Designing a minibinder against a Limnobacter DUF302 protein

A tryptophan on one of the target's strands was the landmark of this site, a broad aromatic ring with leucines, a phenylalanine and several loops nearby. The target was a DUF302 domain-containing protein from an unclassified Limnobacter, possibly a single domain of it, and the binder was an 86-residue minibinder. All the structures and binding effects described here were computed, and none was measured.

Target sequence: MNASYIDEMVSKSLAGERSVYVGHVPDPECYVQSIRQSFLNKRIEPALRTVIIEPHIVRLVDLPTGTHMVYFVTEDDPLSVFYDPSSESFGAAWGPDEITGQYVDLGFRSDDVLAMAAA

Starting binder sequence: EEELKEKNGWELESIKLTQPSENLQLVKLDLKKDDLIVKALTGIKKEDGKKKVVFAVVQPKTPDKRFTKEEVAKDVVEIVEENYLN

The two are predicted to dock like this:
Amino acid sequence: MNASYIDEMVSKSLAGERSVYVGHVPDPECYVQSIRQSFLNKRIEPALRTVIIEPHIVRLVDLPTGTHMVYFVTEDDPLSVFYDPSSESFGAAWGPDEITGQYVDLGFRSDDVLAMAAA
Amino acid sequence: EEELKEKNGWELESIKLTQPSENLQLVKLDLKKDDLIVKALTGIKKEDGKKKVVFAVVQPKTPDKRFTKEEVAKDVVEIVEENYLN
């Protein structure tokens, strides 16, 4: 798996169908565009990093607790978006912890990178 | 604010709500208790017409060994459950 492939997956997701919830906003197109612009401002070359699913997190996907590696596609404090090759989908990481440097995988996945960026 | 203080002594410094999907709402909180400053994120999922906190993660900004992340997360969940679930 290389950075070029991950960038292609991000680009395909950006061009694809949206699953960002907009039922709470008066101007859905403006809201989605603001999320897109924020994502693009924070976008990095894919970076392989370790994330942890902590045991006390109630999981929305069937993911085991513990550490695993993912490709970060944005970098922001406190919430970054990543591509997970094991699920071929995107997730979000909380961190880094100012003391330990750890990133916590929130346990959610979506094919829509902007749904994760909306977090 | 007084309600938050009576609830385990936490003061709410800021709060931001986002909704990445129809059934998932996120609540970002900056909280203070004495000299402990904490950033927190909670997830609220809607299932069968009911809202439920499904995760809480916390990042203490100052080291304080009197409190574990799990203890802080439990307090955060209580704050969110009392104020943002209907």
């Amino acid at each position: 798996m290389n950075a070029s492939y991950i960038d292609e997956m991000v680009s395909k997701s950006l061009a694809g169908e949206r699953s960002v919830y907009v039922g709470h906003v008066p101007d859905p197109e403006c809201y989605v565009q603001s999320i897109r612009q924020s994502f693009l401002n924070k976008r990095i070359e894919p970076a392989l990093r370790t994330v942890i699913i902590e045991p006390h997190i109630v999981r929305l996907v069937d993911l085991p607790t513990g550490t695993h590696m993912v490709y970060f596609v944005t970098e922001d404090d406190p919430l970054s978006v990543f591509y997970d090759p094991s699920s071929e989908s995107f997730g979000a990481a909380w961190g880094p912890d100012e003391i330990t440097g750890q990133y916590v995988d929130l346990g959610f996945r979506s094919d829509d990178v902007l749904a994760m960026a909306a977090a | 604010e007084e309600e938050l203080k009576e609830k385990n002594g936490w003061e709410l410094e800021s709060i931001k709500l986002t909704q990445p999907s129809e059934n998932l709402q996120l609540v970002k909180l900056d909280l203070k208790k004495d000299d402990l400053i904490v950033k927190a994120l909670t997830g609220i999922k809607k299932e069968d017409g009911k809202k439920k906190v499904v995760f809480a993660v916390v990042q203490p900004k100052t080291p304080d060994k009197r409190f574990t992340k799990e203890e802080v997360a439990k307090d955060v969940v209580e704050i969110v459950e009392e104020n943002y679930l209907n």

In the starting model, the binder's K39, L41 and V57 lay against that tryptophan, W94. Its L24 and F55 met the target's F108, and its K61 and K69 formed salt bridges with the target's E98 and D97. Each variant was made from the best design so far and compared with it.

Variant 1. We begin with E22I, in a binder loop, where the glutamate rested against the target's Y21. Predicted binding was about the same, and the change was not kept. The variant could not be placed on the target with confidence, so whether isoleucine met the tyrosine remained unknown.

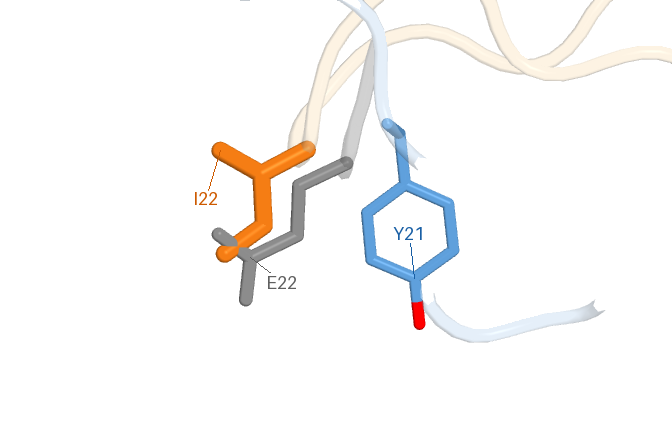
E22I beside the target's Y21, with the old side chain in gray, the new one in orange and target residues in blue. Here and below, any dashes link polar atoms that lie close in one sampled model; the discussion ignores those that don't recur across predictions.

Variant 2. A40L enlarged an alanine in the binder's third strand that only grazed the target's W94. It was computed to be neutral and was set aside. The leucine found no consistent partner, although the binder's P20 gained contact with the target's A119. Along a strand, side chains alternate between faces, so position 40 probably pointed away from the surface its neighbors used.

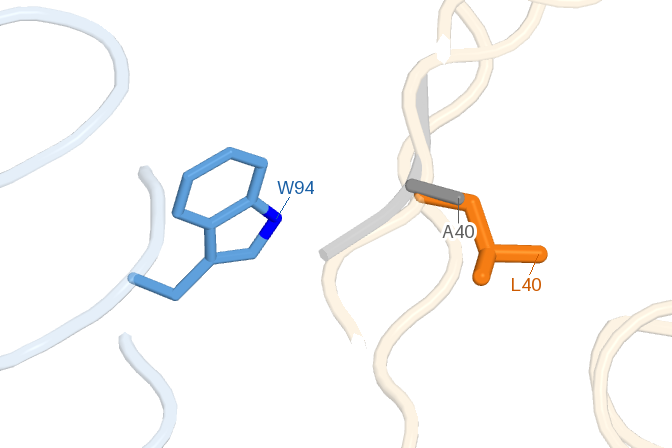
A40L and the target's W94.

Variant 3. E22Y put an aromatic ring in place of the loop glutamate that touched the target's Y21. The change was predicted to be tolerated, with no advantage, and glutamate stayed. Two tyrosines can stack, but the binding arrangement was again too uncertain to show any such pairing.

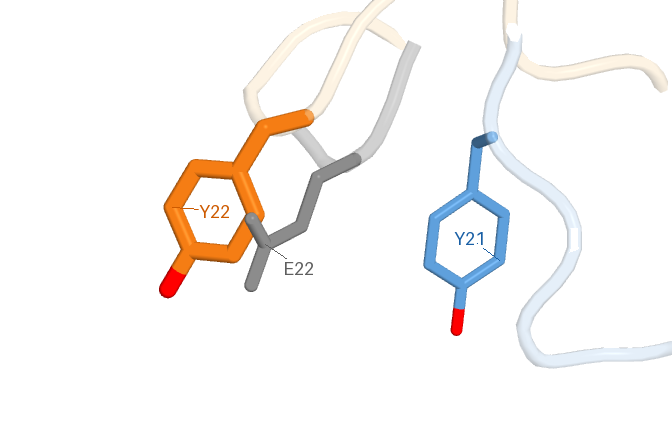
E22Y near the target's Y21.

Variant 4. In the binder's first strand, T18K replaced a threonine that brushed A118 and A119, the target's last residues. Computed binding hardly moved, so the starting design remained in place. Lysine touched the same alanines just as lightly, and its added length and charge apparently found no use.

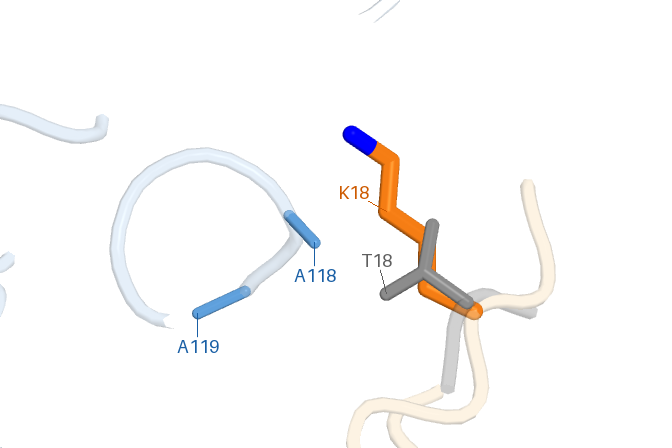
T18K with the target's A118 and A119.

Variant 5. Q59M was in the fourth strand, where the glutamine hydrogen-bonded to the backbone of the target's P96 and leaned on D97. This variant was predicted to bind better and became the best design so far. Methionine gave up the hydrogen bond but lay against the target's W94, G95, D97 and V104, while the binder's L26 gained contact with the target's F108. A flexible, nonpolar chain covering the tryptophan and valine was probably worth more than a polar bond competing with water.

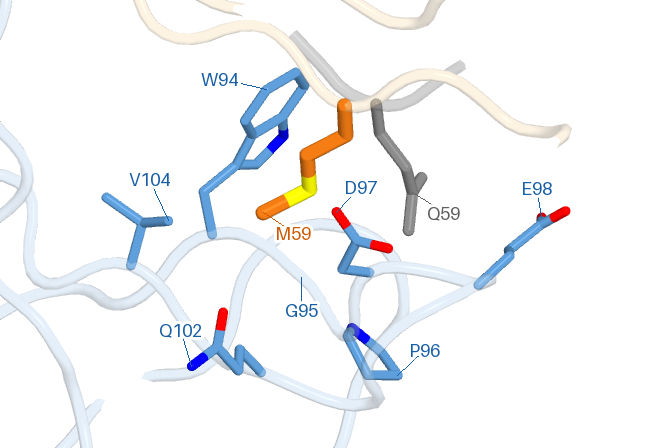
Q59M among the target's W94, G95, P96, D97, E98, Q102 and V104.

Variant 6. V77H altered a valine in the binder's second helix that touched the target's I57. The prediction was essentially unchanged, and valine was retained. Histidine made no lasting contact, and a salt bridge between the binder's K39 and the target's D77 disappeared. Neither interaction seems to have contributed much.

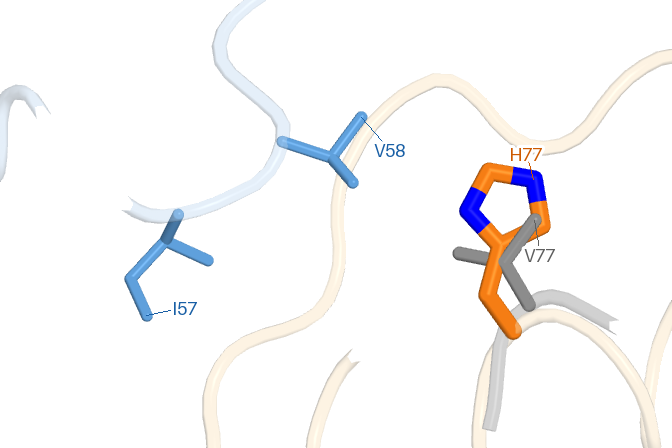
V77H near the target's I57 and V58.

Variant 7. Next came Q19L, at a loop glutamine lying against the target's Y21 and H24. It was computed to be unfavorable and was dropped. Leucine kept the tyrosine contact but lost the histidine. Glutamine's longer reach and polar tip may have suited these rings, both of which carry polar groups.

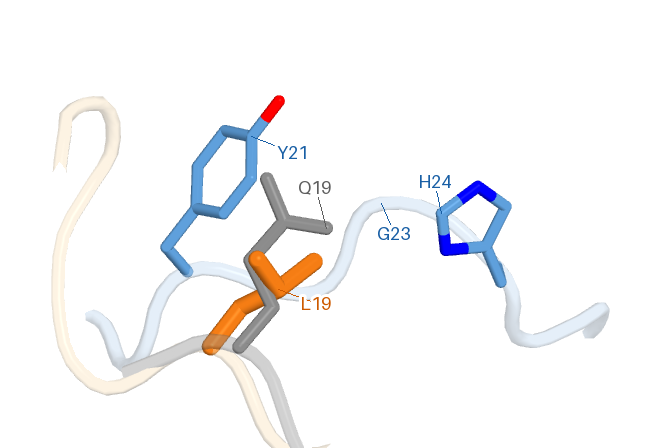
Q19L with the target's Y21, G23 and H24.

Variant 8. L24R brought a positive charge to the second strand, where leucine sat against the target's F108. The variant was predicted to bind worse, and leucine stayed. No reliable bound arrangement emerged, so the reason can only be inferred: a compact hydrocarbon probably covered the phenylalanine better than a long chain whose tip needs water.

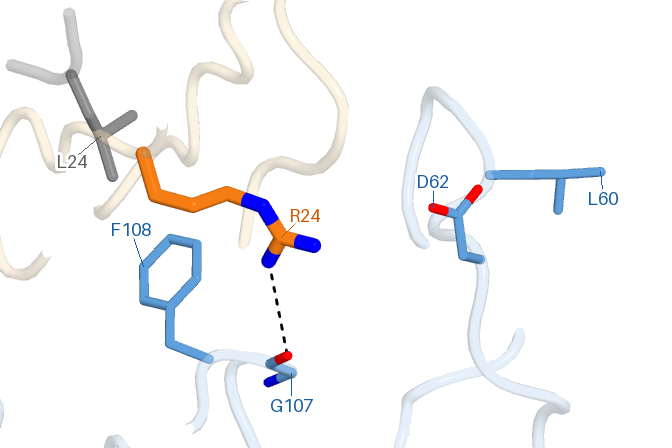
L24R near the target's L60, D62, G107 and F108.

Variant 9. Further along that strand, L26D replaced a leucine touching the target's F108 and A119. The change was predicted to be damaging and went no further. Here too the model could not settle how the proteins met. Aspartate is short and costly to strip of water, which would make it a poor partner for these nonpolar side chains.

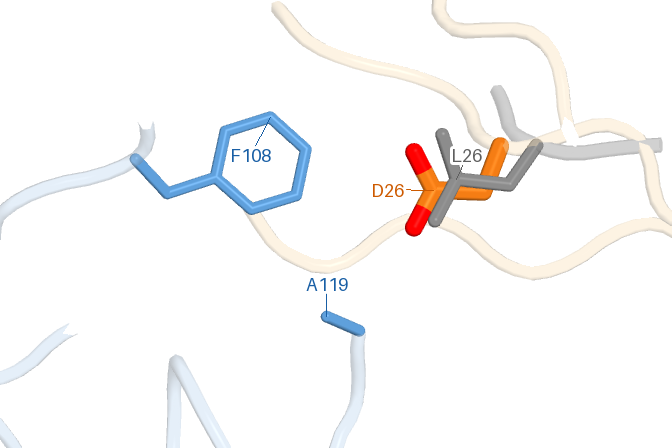
L26D with the target's F108 and A119.

Variant 10. P20G removed a loop proline that made only glancing contact with the target's Y21 and A119. Predicted binding worsened, so proline was kept. The variant's position on the target was uncertain. Because proline restricts the backbone and glycine frees it, the ring may have mattered mainly for holding the loop in shape.

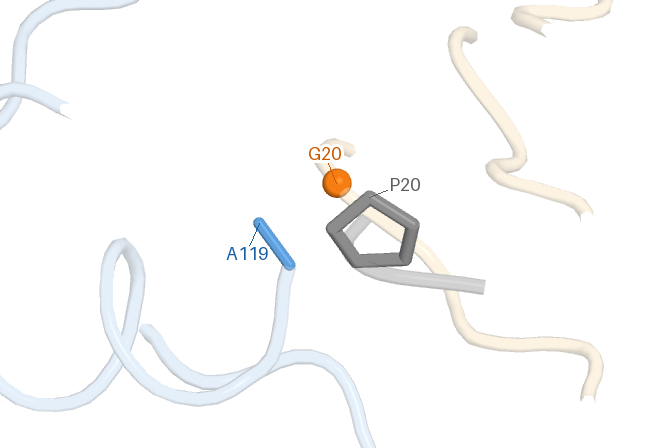
P20G beside the target's A119.

Variant 11. K28F was in the second strand, where lysine hydrogen-bonded to the backbone of the target's A119. The change was computed to be favorable, and the best design so far now carried Q59M+K28F. Phenylalanine nestled against the target's P78, L79 and W94. Elsewhere, the binder's L26, V57 and V77 lost touch with the target's A119, V104 and I57, respectively. Burying a ring in the nonpolar patch beside the tryptophan apparently outweighed those losses and the hydrogen bond.

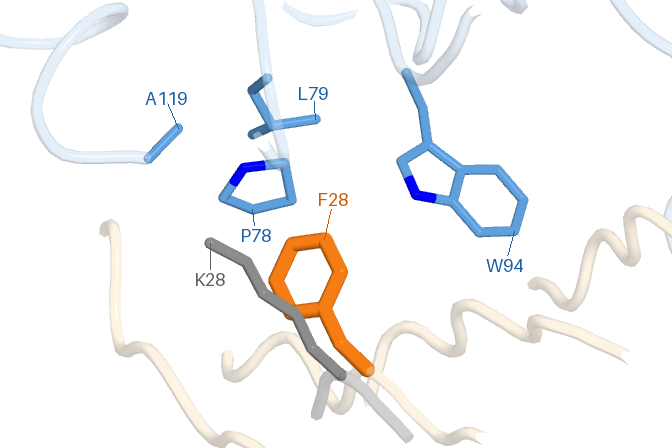
K28F with the target's P78, L79, W94 and A119.

Variant 12. P20I returned to the loop proline, which by now rested against the target's A119. This variant was predicted to bind worse and was discarded. Isoleucine still touched A119, but the binder's V54 lost contact with the target's L60. With both glycine and isoleucine faring worse, proline's backbone constraint looked like a better explanation than its nonpolar surface.

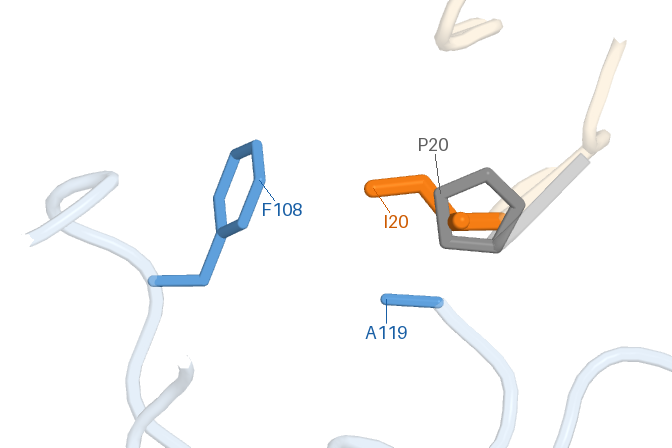
P20I with the target's F108 and A119.

Variant 13. V57I slightly lengthened a fourth-strand valine that touched the target's E54 and W94. It was predicted to be tolerated but no better, and was not adopted. Isoleucine kept W94 and traded E54 for the target's H56, I57 and V104, while the salt bridge from the binder's K61 to the target's E98 was lost. The gains and losses may simply have canceled.

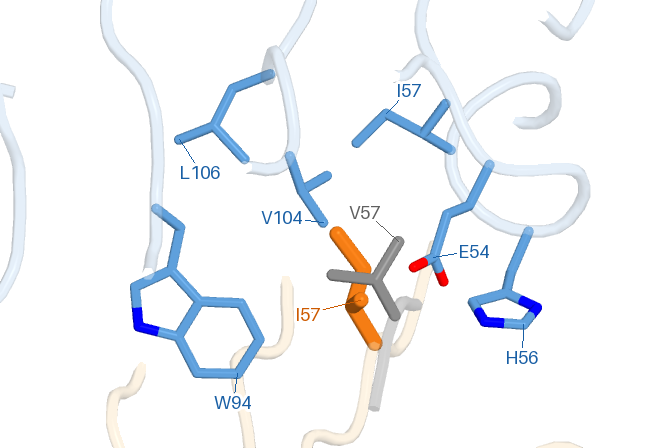
The binder's V57I among the target's E54, H56, I57, W94, V104 and L106.

Variant 14. T18M revisited the first-strand threonine, now in firmer contact with the target's A119. The computed effect was unfavorable, and threonine remained. Methionine touched the same alanine, while the binder's neighboring Q19 lost the target's H24. That echoed Q19L, but the contacts did not explain why methionine hurt where the similarly long lysine had been neutral in an earlier design.

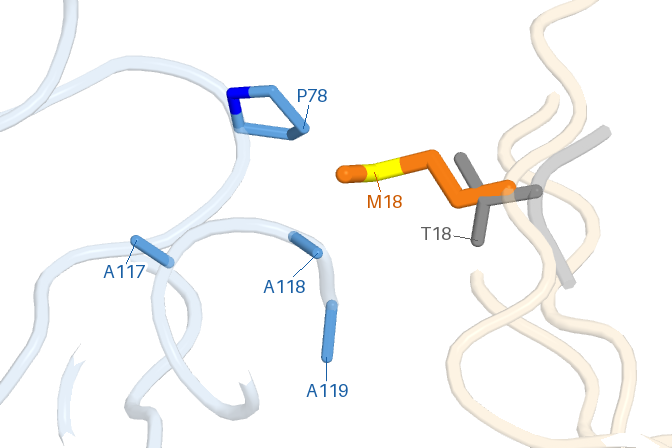
T18M near the target's P78, A117, A118 and A119.

Variant 15. G43F added a side chain in the third strand, at a glycine with no regular target contact. The variant was predicted to bind better, making Q59M+K28F+G43F the best design so far. The ring lay against the target's L60, L106 and F108. The binder's P20 also reached the target's F108, and its F55 reached H56, although the binder's V54 left the target's L60 and the K61 salt bridge was lost. Phenylalanine probably filled a hydrophobic space that glycine had left empty, and it also suits a strand better.

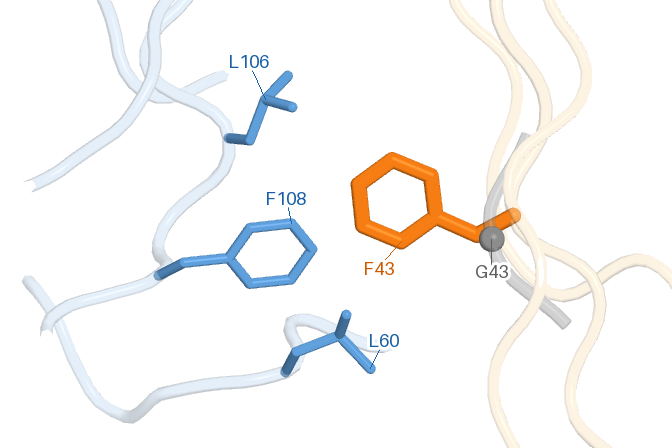
G43F with the target's L60, L106 and F108.

Variant 16. M59E put an acid in place of the methionine lying against the target's W94, G95, D97 and V104. It was predicted to bind far worse, and methionine was retained. The complex could not be modeled confidently. Glutamate would plausibly both sacrifice nonpolar contact and bring a negative charge close to the target's own D97 and E98.

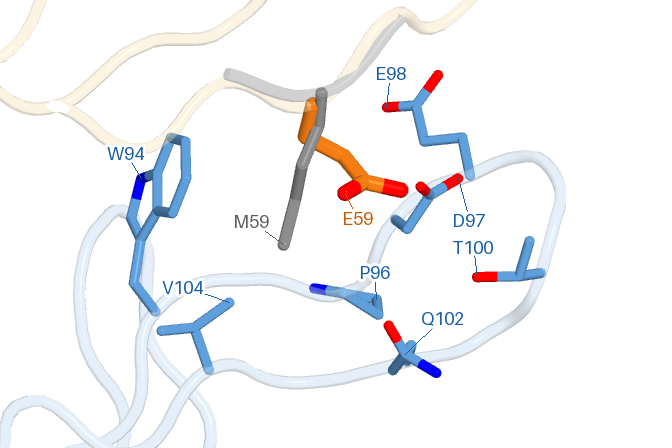
M59E, laid onto the earlier design's pose, with the target's W94, P96, D97, E98, T100, Q102 and V104.

Variant 17. F55M exchanged a ring for a flexible chain in the fourth strand, where phenylalanine lay along the target's E54, H56 and I57. The change was predicted to be severely damaging and was rejected. Methionine only skimmed the target's V58, R59 and L63. The binder's K16 and P20 lost the target's P78 and F108, respectively, although its K39 regained the salt bridge with the target's D77. These scattered shifts suggested that the broad, rigid ring helped seat the whole binder.

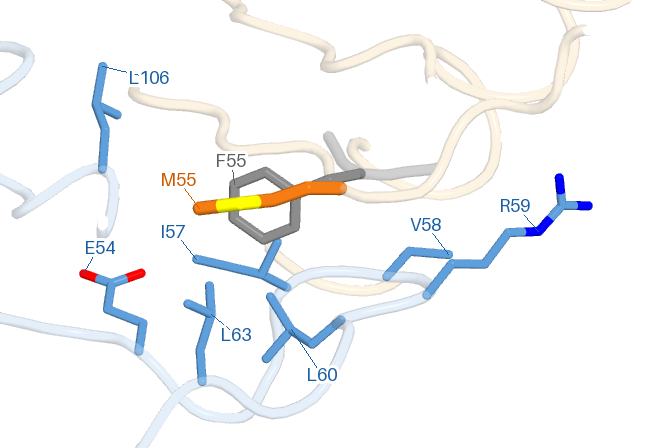
F55M near the target's E54, I57, V58, R59, L60, L63 and L106.

Variant 18. M59R placed a positive charge where methionine touched the target's W94, G95, D97 and V104. It was computed to be unfavorable, though less so than glutamate, and was not kept. Arginine held on to W94 and D97 but lost G95 and V104, while the binder's V54 regained the target's L60. A positive charge may have been easier to accommodate beside this acidic loop, but glutamine, glutamate and arginine all trailed methionine, pointing to nonpolar fit as the main requirement.

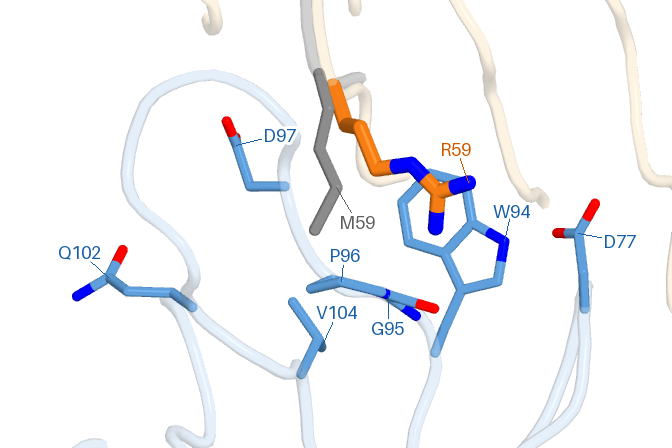
M59R with the target's D77, W94, G95, P96, D97, Q102 and V104.

The best design overall carried Q59M+K28F+G43F. It was predicted to bind far better than the starting design, and its interface was modeled with confidence.

Final binder sequence: EEELKEKNGWELESIKLTQPSENLQLVFLDLKKDDLIVKALTFIKKEDGKKKVVFAVVMPKTPDKRFTKEEVAKDVVEIVEENYLN

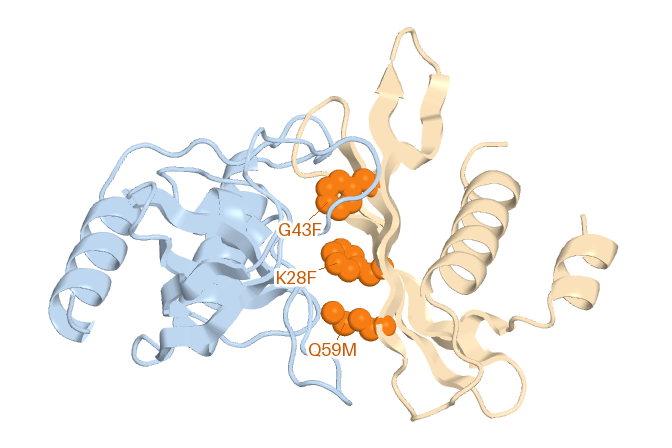
The whole final complex, with the target in pale blue, the binder in pale orange and the side chains that differ from the start as orange spheres.

So what did this target want? The predictions favored nonpolar coverage of W94 and its surroundings, supplied by the binder's strands. On the binder, that meant methionine at 59 against the target's W94 and V104, and phenylalanine at 28 against its P78, L79 and W94, even though each displaced a hydrogen bond to the target's backbone. The binder's K39, L41 and V57 completed the contact with the tryptophan, and isoleucine was tolerated at 57.

Around the target's F108, the predictions favored leucines at binder positions 24 and 26 and a phenylalanine at 43, which also reached the target's L60 and L106. Binder position 55 did much better with an aromatic ring along the target's E54, H56 and I57 than with methionine. In the binder's loop near the target's Y21, H24 and A119, the preferred residues were glutamine at 19 and proline at 20.

The computed outcomes argued against the charged replacements tried at binder positions 24, 26 and 59, above all an acid at 59 beside the target's D97 and E98. They also argued against adding hydrophobic side chains indiscriminately, since these brought nothing at 22 or 40 and were unfavorable at 18, 19 and 20. Nonpolar groups were predicted to help where they reached more of the target's own nonpolar surface.